# Reviewing a minibinder against a tachylectin 2 domain-containing protein

The target is a tachylectin 2 domain-containing protein from Kitasatospora aureofaciens, with this sequence: MRGARDRGRVALYTGAGDGWTQVRGATDRVFTSRTTLYATDLTTGDIEQYDRGRGTWTRIGGPGATFAATDDHLYGVSPDHSGVFEYTGANGAWTEIGGPVAP

The starting binder has 68 residues: QGFTITFIFFDEETDRPNQISGDTSEKIINQLKKYIKLTKSPKLKKKLKDFLKFIKKNGSEVFFSLQQ

The predicted pose of the binder on its target:
């Protein structure tokens, strides 16, 4: 039986040879696209994007019912399933691209 | 023990992130072997081989310390 404390961790392999650095703790899910990655926070449900240049995470949105990434886009379903959104790629801004979906 | 670790590897030439996840070092090792076979970049392949050596040598200690 798994403990409830840690569902996952993100460790970035950053070293020459065998080095690695943990870049994130309590994480629910990780999504990769062509050149970036996203993670949802286990505690808040917020979706964040990794800034590789700074080694930091930036919040780009609040919780969603689900998220999905393709090579080029990040999508989310609103928590009440009333809409489907596409992340614009900047400033935490999302565009609605569809209406209600089944839970 | 009882939680999943996700390792992210960037391809230095394309900036593409790749992920390997598992709740044991054995699962991580098996996925690394697959990535090493499929990776076309010589630099990434070498990094993954070096990481594979590290995990084979230290994997139990890595998972133990991350559970603390």
């Amino acid at each position: 039986m798994r403990g409830a404390r840690d569902r996952g961790r993100v460790a970035l392999y950053t070293g020459a040879g065998d080095g690695w650095t943990q870049v994130r703790g309590a994480t629910d899910r990780v999504f990769t696209s062509r050149t970036t990655l996203y993670a949802t926070d286990l505690t808040t449900g917020d979706i964040e994007q990794y800034d590789r240049g700074r080694g930091t995470w930036t919040r780009i949105g609040g919780p969603g019912a689900t998220f999905a990434a393709t090579d080029d886009h990040l999508y989310g379903v609103s928590p009440d399933h009333s809409g489907v959104f596409e992340y614009t790629g900047a400033n935490g801004a999302w565009t609605e691209i569809g209406g209600p979906v089944a839970p | 023990q009882g939680f999943t670790i996700t390792f992210i590897f960037f391809d230095e030439e394309t900036d593409r992130p790749n992920q390997i996840s598992g709740d044991t070092s054995e699962k991580i090792i098996n996925q690394l072997k697959k990535y090493i076979k499929l990776t076309k970049s010589p630099k990434l392949k070498k990094k993954l081989k070096d990481f594979l050596k590290f995990i084979k040598k230290n994997g139990s200690e890595v998972f133990f310390s991350l559970q603390q």

All structures and binding effects here are predicted; none come from measurements.

The site centers on the target strand running through Arg9, Ala11 and Tyr13, which pairs backbone to backbone with the binder's first strand. On one side, the binder's second helix covers the target's Tyr13, Asp18 and Trp20. On the other, its two strands meet a hydrophobic patch of Leu12, Leu37 and Tyr50, a threonine-rich stretch, and the charged Arg34, Arg52 and Asp71. Each mutant is compared with the parent sequence, meaning the best design up to that point.

## 1. R16I and D50E

Looking at R16I with D50E, the predicted binding verdict is strongly unfavorable, and the mutant cannot be placed reliably on the target. In the parent, Arg16 on the second strand forms a salt bridge with the target's Asp71 and lies against Arg34, despite their like charges. Isoleucine cannot supply that bridge. The binder's Asp50 only grazes the target's Tyr13, Gly17 and Asp18, but a longer glutamate might bring its charge nearer Asp18. Either replacement could be responsible.

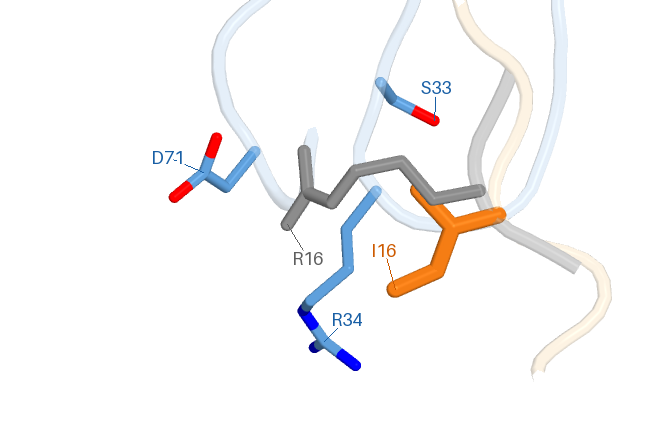
R16I is shown near the target's Ser33, Arg34 and Asp71, with the old side chain gray, the new one orange and target residues blue. These views use one predicted model apiece and draw its polar contacts as dashes; only those that persist from model to model count as bonds in the text.

## 2. F7A and E12I

Computationally, the binder carrying F7A and E12I binds far less well than the parent sequence, with no dependable binding mode. Phe7 on the first strand rests against the target's Ala11 and Trp20, and Glu12 in the following loop forms a salt bridge with the target's Arg52. The mutant gives up both an aromatic surface and a complementary charge, so the two costs cannot be separated.

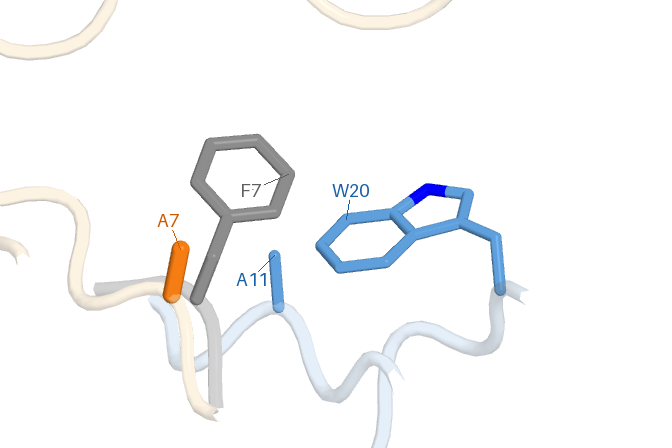
F7A is shown beside the target's Ala11 and Trp20.

## 3. N18H and F54W

The binder bearing N18H and F54W is predicted to engage the target more tightly than the parent sequence does. Position 18 makes no lasting target contact as either residue. On the second helix, Trp54 meets the target's Asp18 and Trp20 just as Phe54 does, with a broader ring. The binder's Gln19 also gains a hydrogen bond to the backbone of the target's Val30. Added ring surface or a small adjustment of the second strand could explain the gain. Both replacements are carried forward.

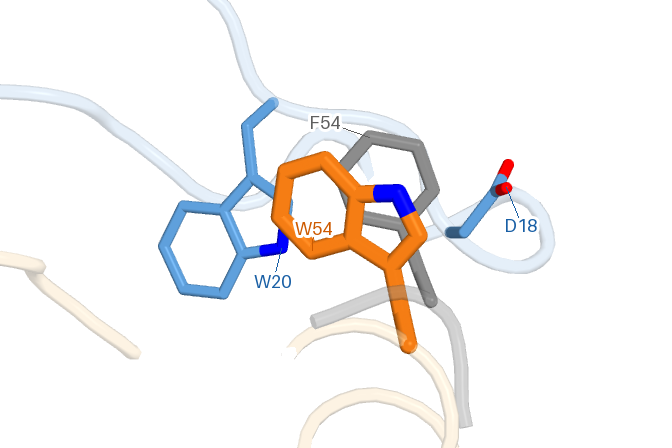
F54W is shown beside the target's Asp18 and Trp20.

## 4. P17Q and L66Q

For P17Q with L66Q, the predicted verdict is heavily unfavorable, and the docking becomes uncertain. The binder's Pro17 nestles against the target's Thr32, Thr35 and Thr36, where its compact, rigid ring may matter for fit. Leu66 hydrogen bonds to the target's Arg9 through its backbone. Glutamine could keep that bond in principle, but it makes both positions more polar and flexible, and either change may do the damage.

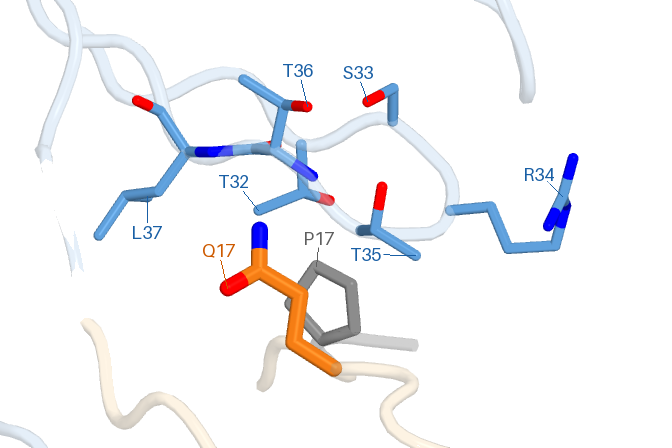
P17Q is shown against the target stretch from Thr32 to Leu37.

## 5. T4S and T6A

In the computation, the binder carrying T4S and T6A binds comparably to the parent sequence, which stays in place. Both positions pair with the target through their backbones, and both find new partners. Position 4 moves from the target's Arg7 and Arg9 to Arg9 and Ala11, while position 6 moves from Arg9 and Ala11 to Ala11 and Tyr13. The strand appears to slide by two residues. Thr6's contact with the target's Val30 goes, as do Gln19's contacts with Val30 and Thr32. Backbone pairing needs no particular side chain, which may explain the tolerance.

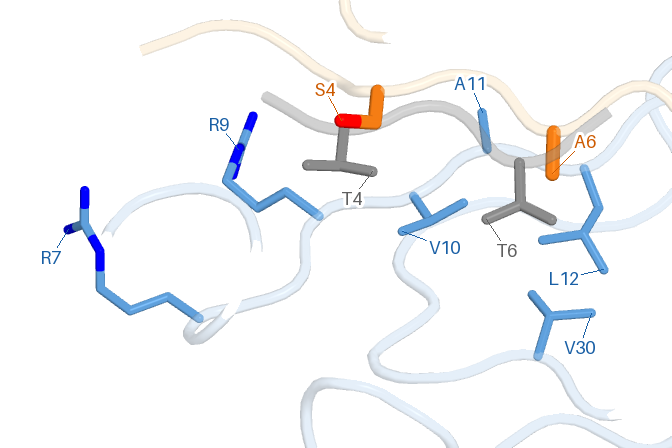
T4S and T6A are shown with the target's Arg7, Arg9, Ala11 and Val30.

## 6. T14Q and R16N

The binder bearing T14Q and R16N is expected to engage the target far less tightly than the parent sequence does, and no trustworthy complex emerges. The binder's loop residue Thr14 only brushes the target's Thr35. Arg16 has the more substantial contacts, and asparagine, though polar, lacks its reach and its charge for the target's Asp71. The lost salt bridge is the likelier cause, although T14Q cannot be excluded.

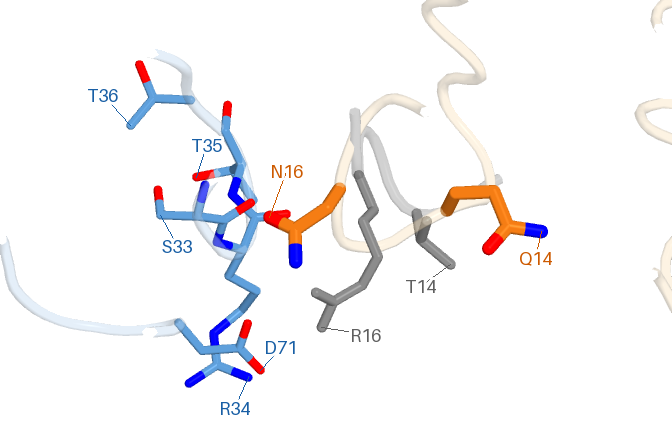
T14Q and R16N are overlaid on the parent's pose near the target's Arg34, Thr35 and Asp71.

## 7. T6N and I8Q

With T6N and I8Q, the predicted verdict is sharply unfavorable, leaving the binder's position unresolved. Besides pairing with the target strand, Thr6 touches the target's Val30, and Ile8 sits against Val10, Leu12 and Leu37. Both are beta-branched residues that favor strands. Since position 6 accepts alanine in mutant 5, the stronger suspicion falls on burying a polar glutamine in the greasy patch at position 8, though asparagine may also disturb the pairing.

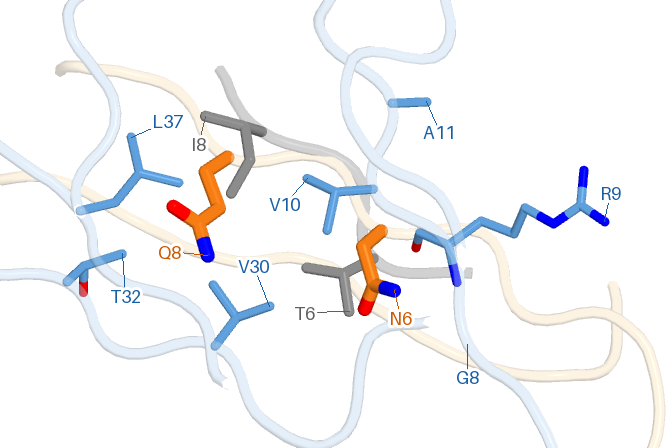
T6N and I8Q are overlaid on the parent's pose near the target's Val10, Ala11, Val30 and Leu37.

## 8. R16I and K47I

As modelled, the binder carrying R16I and K47I binds much more poorly than the parent sequence and has no settled placement. Lys47 on the second helix leans on the target's Tyr13, a contact that a shorter, branched isoleucine may not reproduce. R16I again removes the bridge to the target's Asp71. The same result with different accompanying replacements points toward a need for positive charge at position 16, without isolating it.

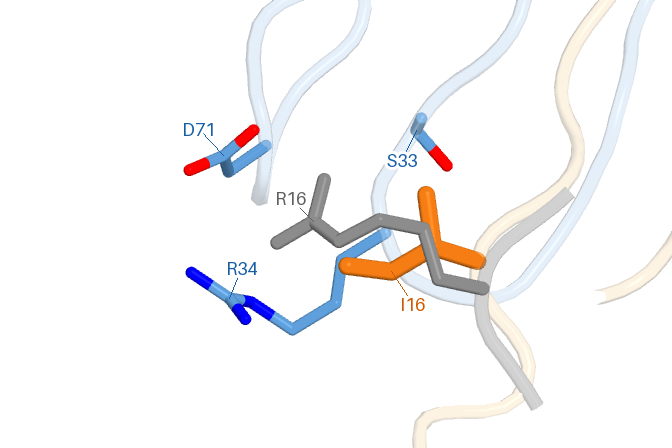
R16I is shown with the target's Ser33, Arg34 and Asp71.

## 9. F9L, W54F and S60K

The binder bearing F9L, W54F and S60K is predicted to hold the target more tightly than the parent sequence does. In this parent, Phe9 only skims the target's Tyr13 and Trp20, whereas Leu9 settles against Tyr13. The restored Phe54 keeps the contacts with the target's Asp18 and Trp20 and adds Tyr13. Position 60 stays clear of the target, but the binder's Lys57 gains a salt bridge with Asp18.

Smaller side chains at positions 9 and 54 may fit together better around Tyr13, although no single replacement can take the credit. All three are carried forward.

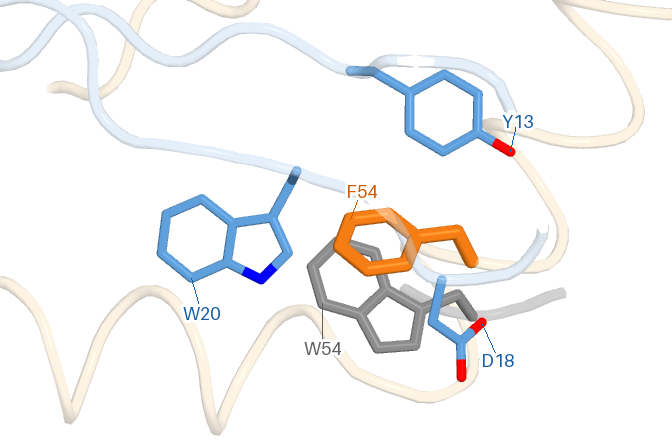
W54F is shown among the target's Tyr13, Asp18 and Trp20.

## 10. G2S, L9K and F51L

Taking G2S, L9K and F51L together, the predicted verdict is very unfavorable, with no credible docked arrangement. The binder's Gly2 makes a backbone hydrogen bond with the target's Arg7, which serine could keep if the backbone shape allows. The binder's Leu9 and Phe51 both contact the target's Tyr13. Adding a charge at one and removing the ring from the other plausibly spoils the hydrophobic seat for that tyrosine.

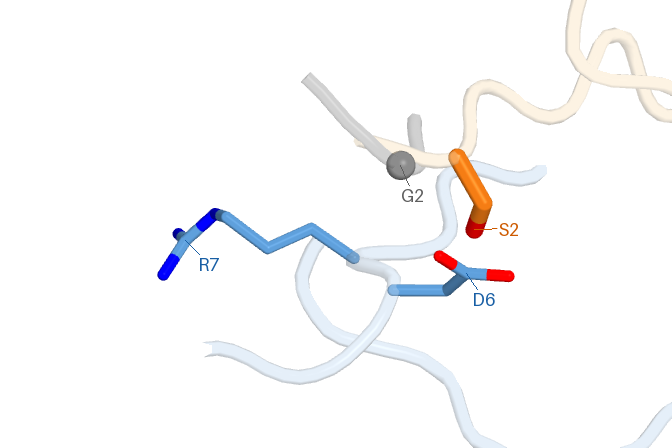
G2S is overlaid on the parent's pose beside the target's Asp6 and Arg7.

## 11. F51Y and N58V

Computationally, the binder carrying F51Y and N58V falls far behind the parent sequence, and its binding mode is in doubt. Tyrosine keeps the ring that Phe51 presents to the target's Tyr13, but adds a hydroxyl that may lack room or a partner. Asn58 has only marginal contact with the target's Asp18, and valine is both nonpolar and a poor helix former. The contacts alone do not explain so large a loss.

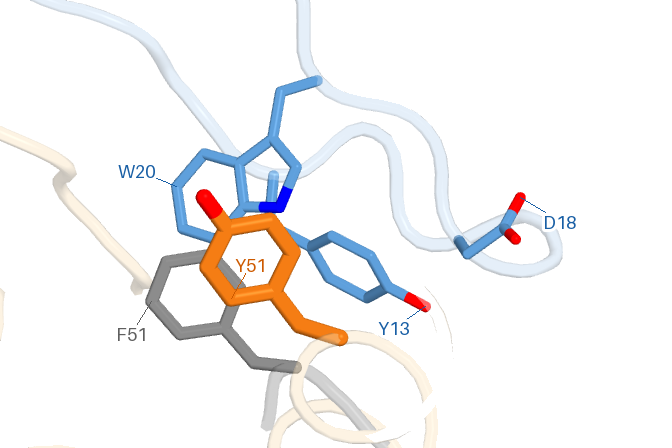
F51Y is shown near the target's Tyr13, Asp18 and Trp20.

## 12. P17S and K57E

The binder bearing P17S and K57E is expected to engage the target much more weakly than the parent sequence does, and it finds no reliable position. Serine removes the proline ring that fits against the target's Thr32, Thr35 and Thr36. Glutamate at position 57 turns a salt bridge with the target's Asp18 into a likely repulsion. The result echoes mutant 4, but the charge reversal could account for it alone.

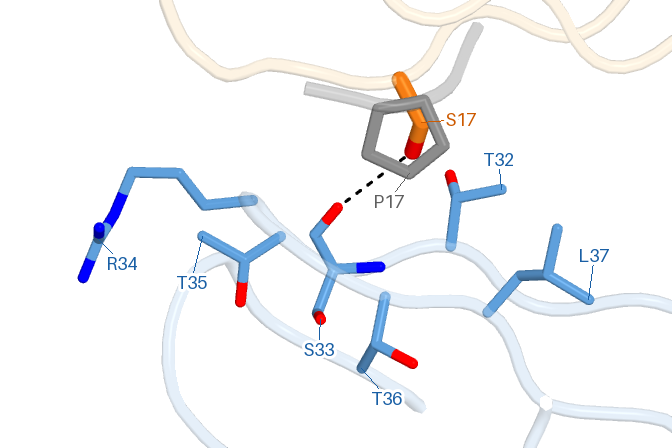
P17S is shown with the target's Thr32, Thr35, Thr36 and their neighbors.

## 13. Q67K

Looking at Q67K, the predicted binding verdict is favorable, and the replacement is carried forward. Position 67, near the binder's C terminus, has no persistent target contact before or after. The only contact change is that the binder's Phe3 leaves the target's Arg7. The gain belongs to this one replacement, but the contacts do not explain it.

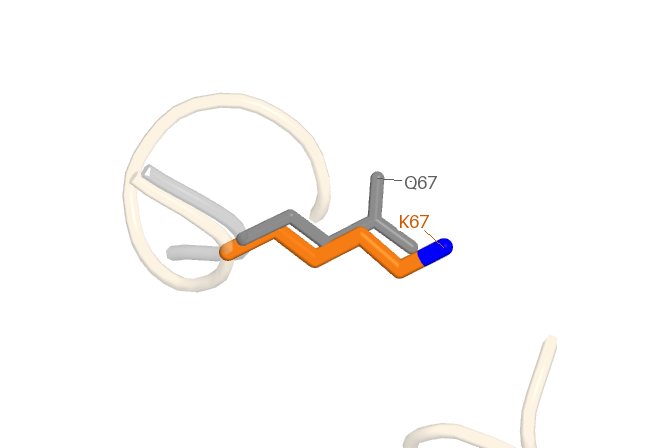
Q67K is shown with no target residue close enough to be drawn.

## 14. R16K and D50N

In the model, the binder carrying R16K and D50N binds better than the parent sequence. Lys16 keeps the salt bridge with the target's Asp71 and drops the close, like-charged contact with Arg34. On the second helix, Asp50 hardly reaches the target's Tyr13. Asn50 lies against that residue, hydrogen bonds to it through the backbone, and also bonds to the backbone of the target's Gly15.

A neutral amide can donate hydrogen bonds where a carboxylate cannot, which may suit this edge of the site. Either replacement may contribute, and both are kept.

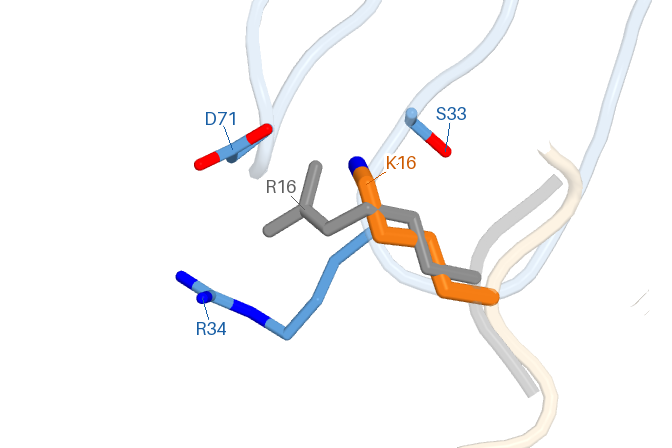
R16K is shown near the target's Ser33, Arg34 and Asp71.

## 15. K16R and S65K

The binder bearing K16R and S65K is predicted to grip the target more tightly than the parent sequence does. The returning Arg16 maintains the bridge to the target's Asp71 and regains contact with Arg34. Ser65 scarcely meets the target's Trp20, while the longer Lys65 rests against it, probably using its aliphatic stem and perhaps a cation–pi attraction. Both replacements are carried forward. Because lysine and arginine at position 16 each appear in an improved pair, neither is shown to be superior.

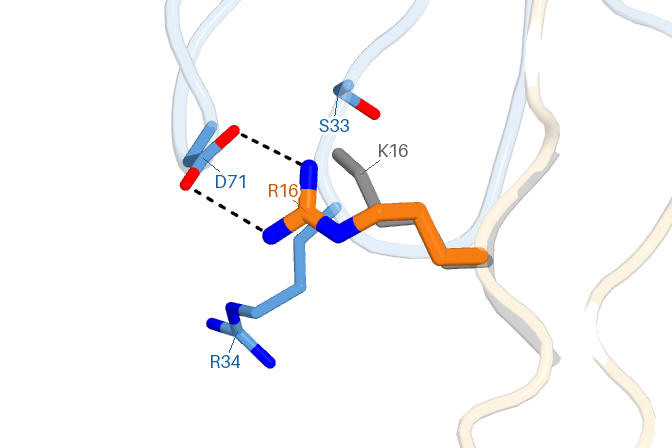
K16R is shown alongside the target's Ser33, Arg34 and Asp71.

## 16. L9D and F10E

For L9D with F10E, the predicted verdict is severely unfavorable, and the complex cannot be modelled with assurance. The binder's Leu9 contacts the target's Tyr13, while Phe10 fits among the target's Leu12, Leu37, Tyr50 and Arg52. Glutamate might pair with Arg52, but these replacements put carboxylates on both faces of the strand in largely hydrophobic surroundings. The cost of shedding their water probably outweighs any such attraction.

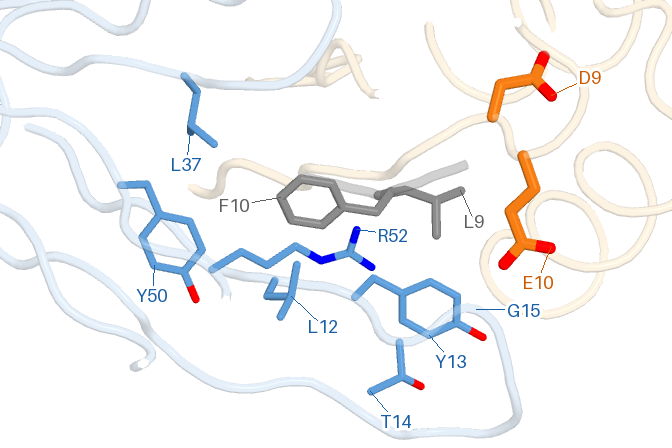
L9D and F10E are overlaid on the parent's pose near the target's Leu12, Tyr13, Leu37, Tyr50 and Arg52.

## 17. F54Y

Computationally, the binder carrying F54Y binds less well than the parent sequence, which is retained. Tyr54 keeps contact with the target's Asp18 and Trp20, hydrogen bonds to Trp20, and trades Tyr13 for Gly17. The binder's Phe7 gains contact with Trp20, and Leu66 gains a backbone bond to the target's Arg9. However, Asn50 loses its hold on Tyr13, and Lys57 loses its bridge to Asp18.

Size alone is an unlikely cause, since tryptophan is accommodated here in mutant 3. More plausibly, satisfying the hydroxyl shifts the helix and costs more than the new bond returns.

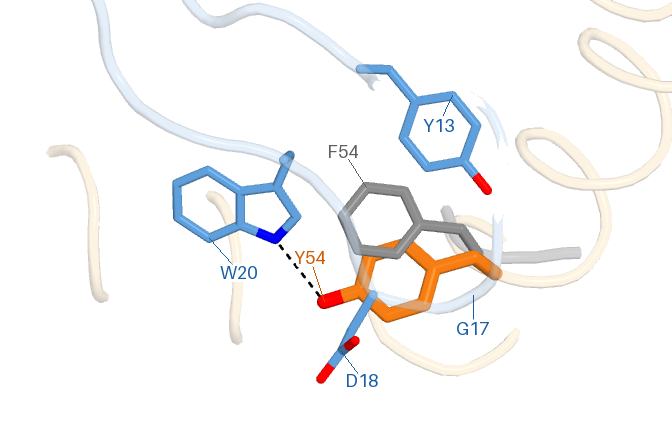
F54Y is shown among the target's Tyr13, Gly17, Asp18 and Trp20.

## The resulting design

The best design overall is mutant 15, with this sequence: QGFTITFILFDEETDRPHQISGDTSEKIINQLKKYIKLTKSPKLKKKLKNFLKFIKKNGKEVFFKLKQ

It differs from the start by F9L, N18H, D50N, S60K, S65K and Q67K, with positions 16 and 54 back at their original residues. It is predicted to bind far better than the starting design, and its interface is modelled with confidence.

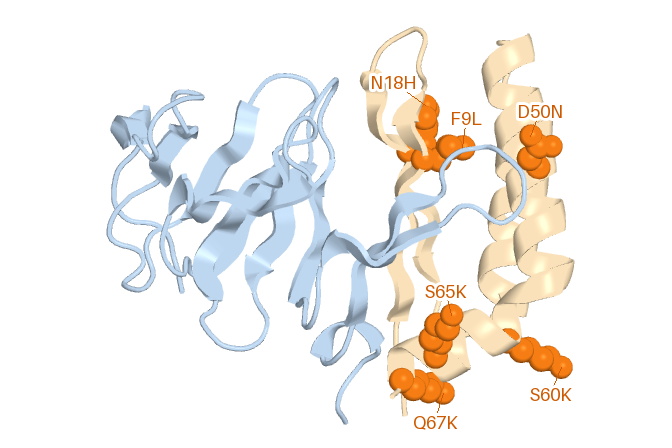
The whole final complex is shown with the target pale blue, the binder pale orange and the side chains that differ from the start as orange spheres.

## What the predictions favor

The predictions favor a binder strand that pairs with the target from Arg7 to Tyr13 through positions 4, 6 and 8. Smaller side chains are tolerated at 4 and 6, though the register shifts. Hydrophobic Ile8 and Phe10 cover the target's Leu12 and Leu37, and Phe7 covers Ala11. The binder's Leu9, Phe51 and Phe54 surround the target's Tyr13, with neutral Asn50 supplying hydrogen bonds at the rim. The target's Trp20 is met by Phe54, Val62, Lys65 and Leu66.

Around this core, the favored designs keep a long, positive side chain at position 16 for the target's Asp71, Lys57 for Asp18, and Asp15 for Arg52. Pro17 fits the target's threonine-rich stretch.

The predictions disfavor polar or charged residues at binder positions 8 to 10, loss of the charge at 16 or 57, shrinking Phe7, and replacing Pro17 or Phe51. These warnings come from combined replacements, so each is provisional. The one isolated loss is tyrosine at position 54, where an added hydrogen bond comes with weaker predicted binding.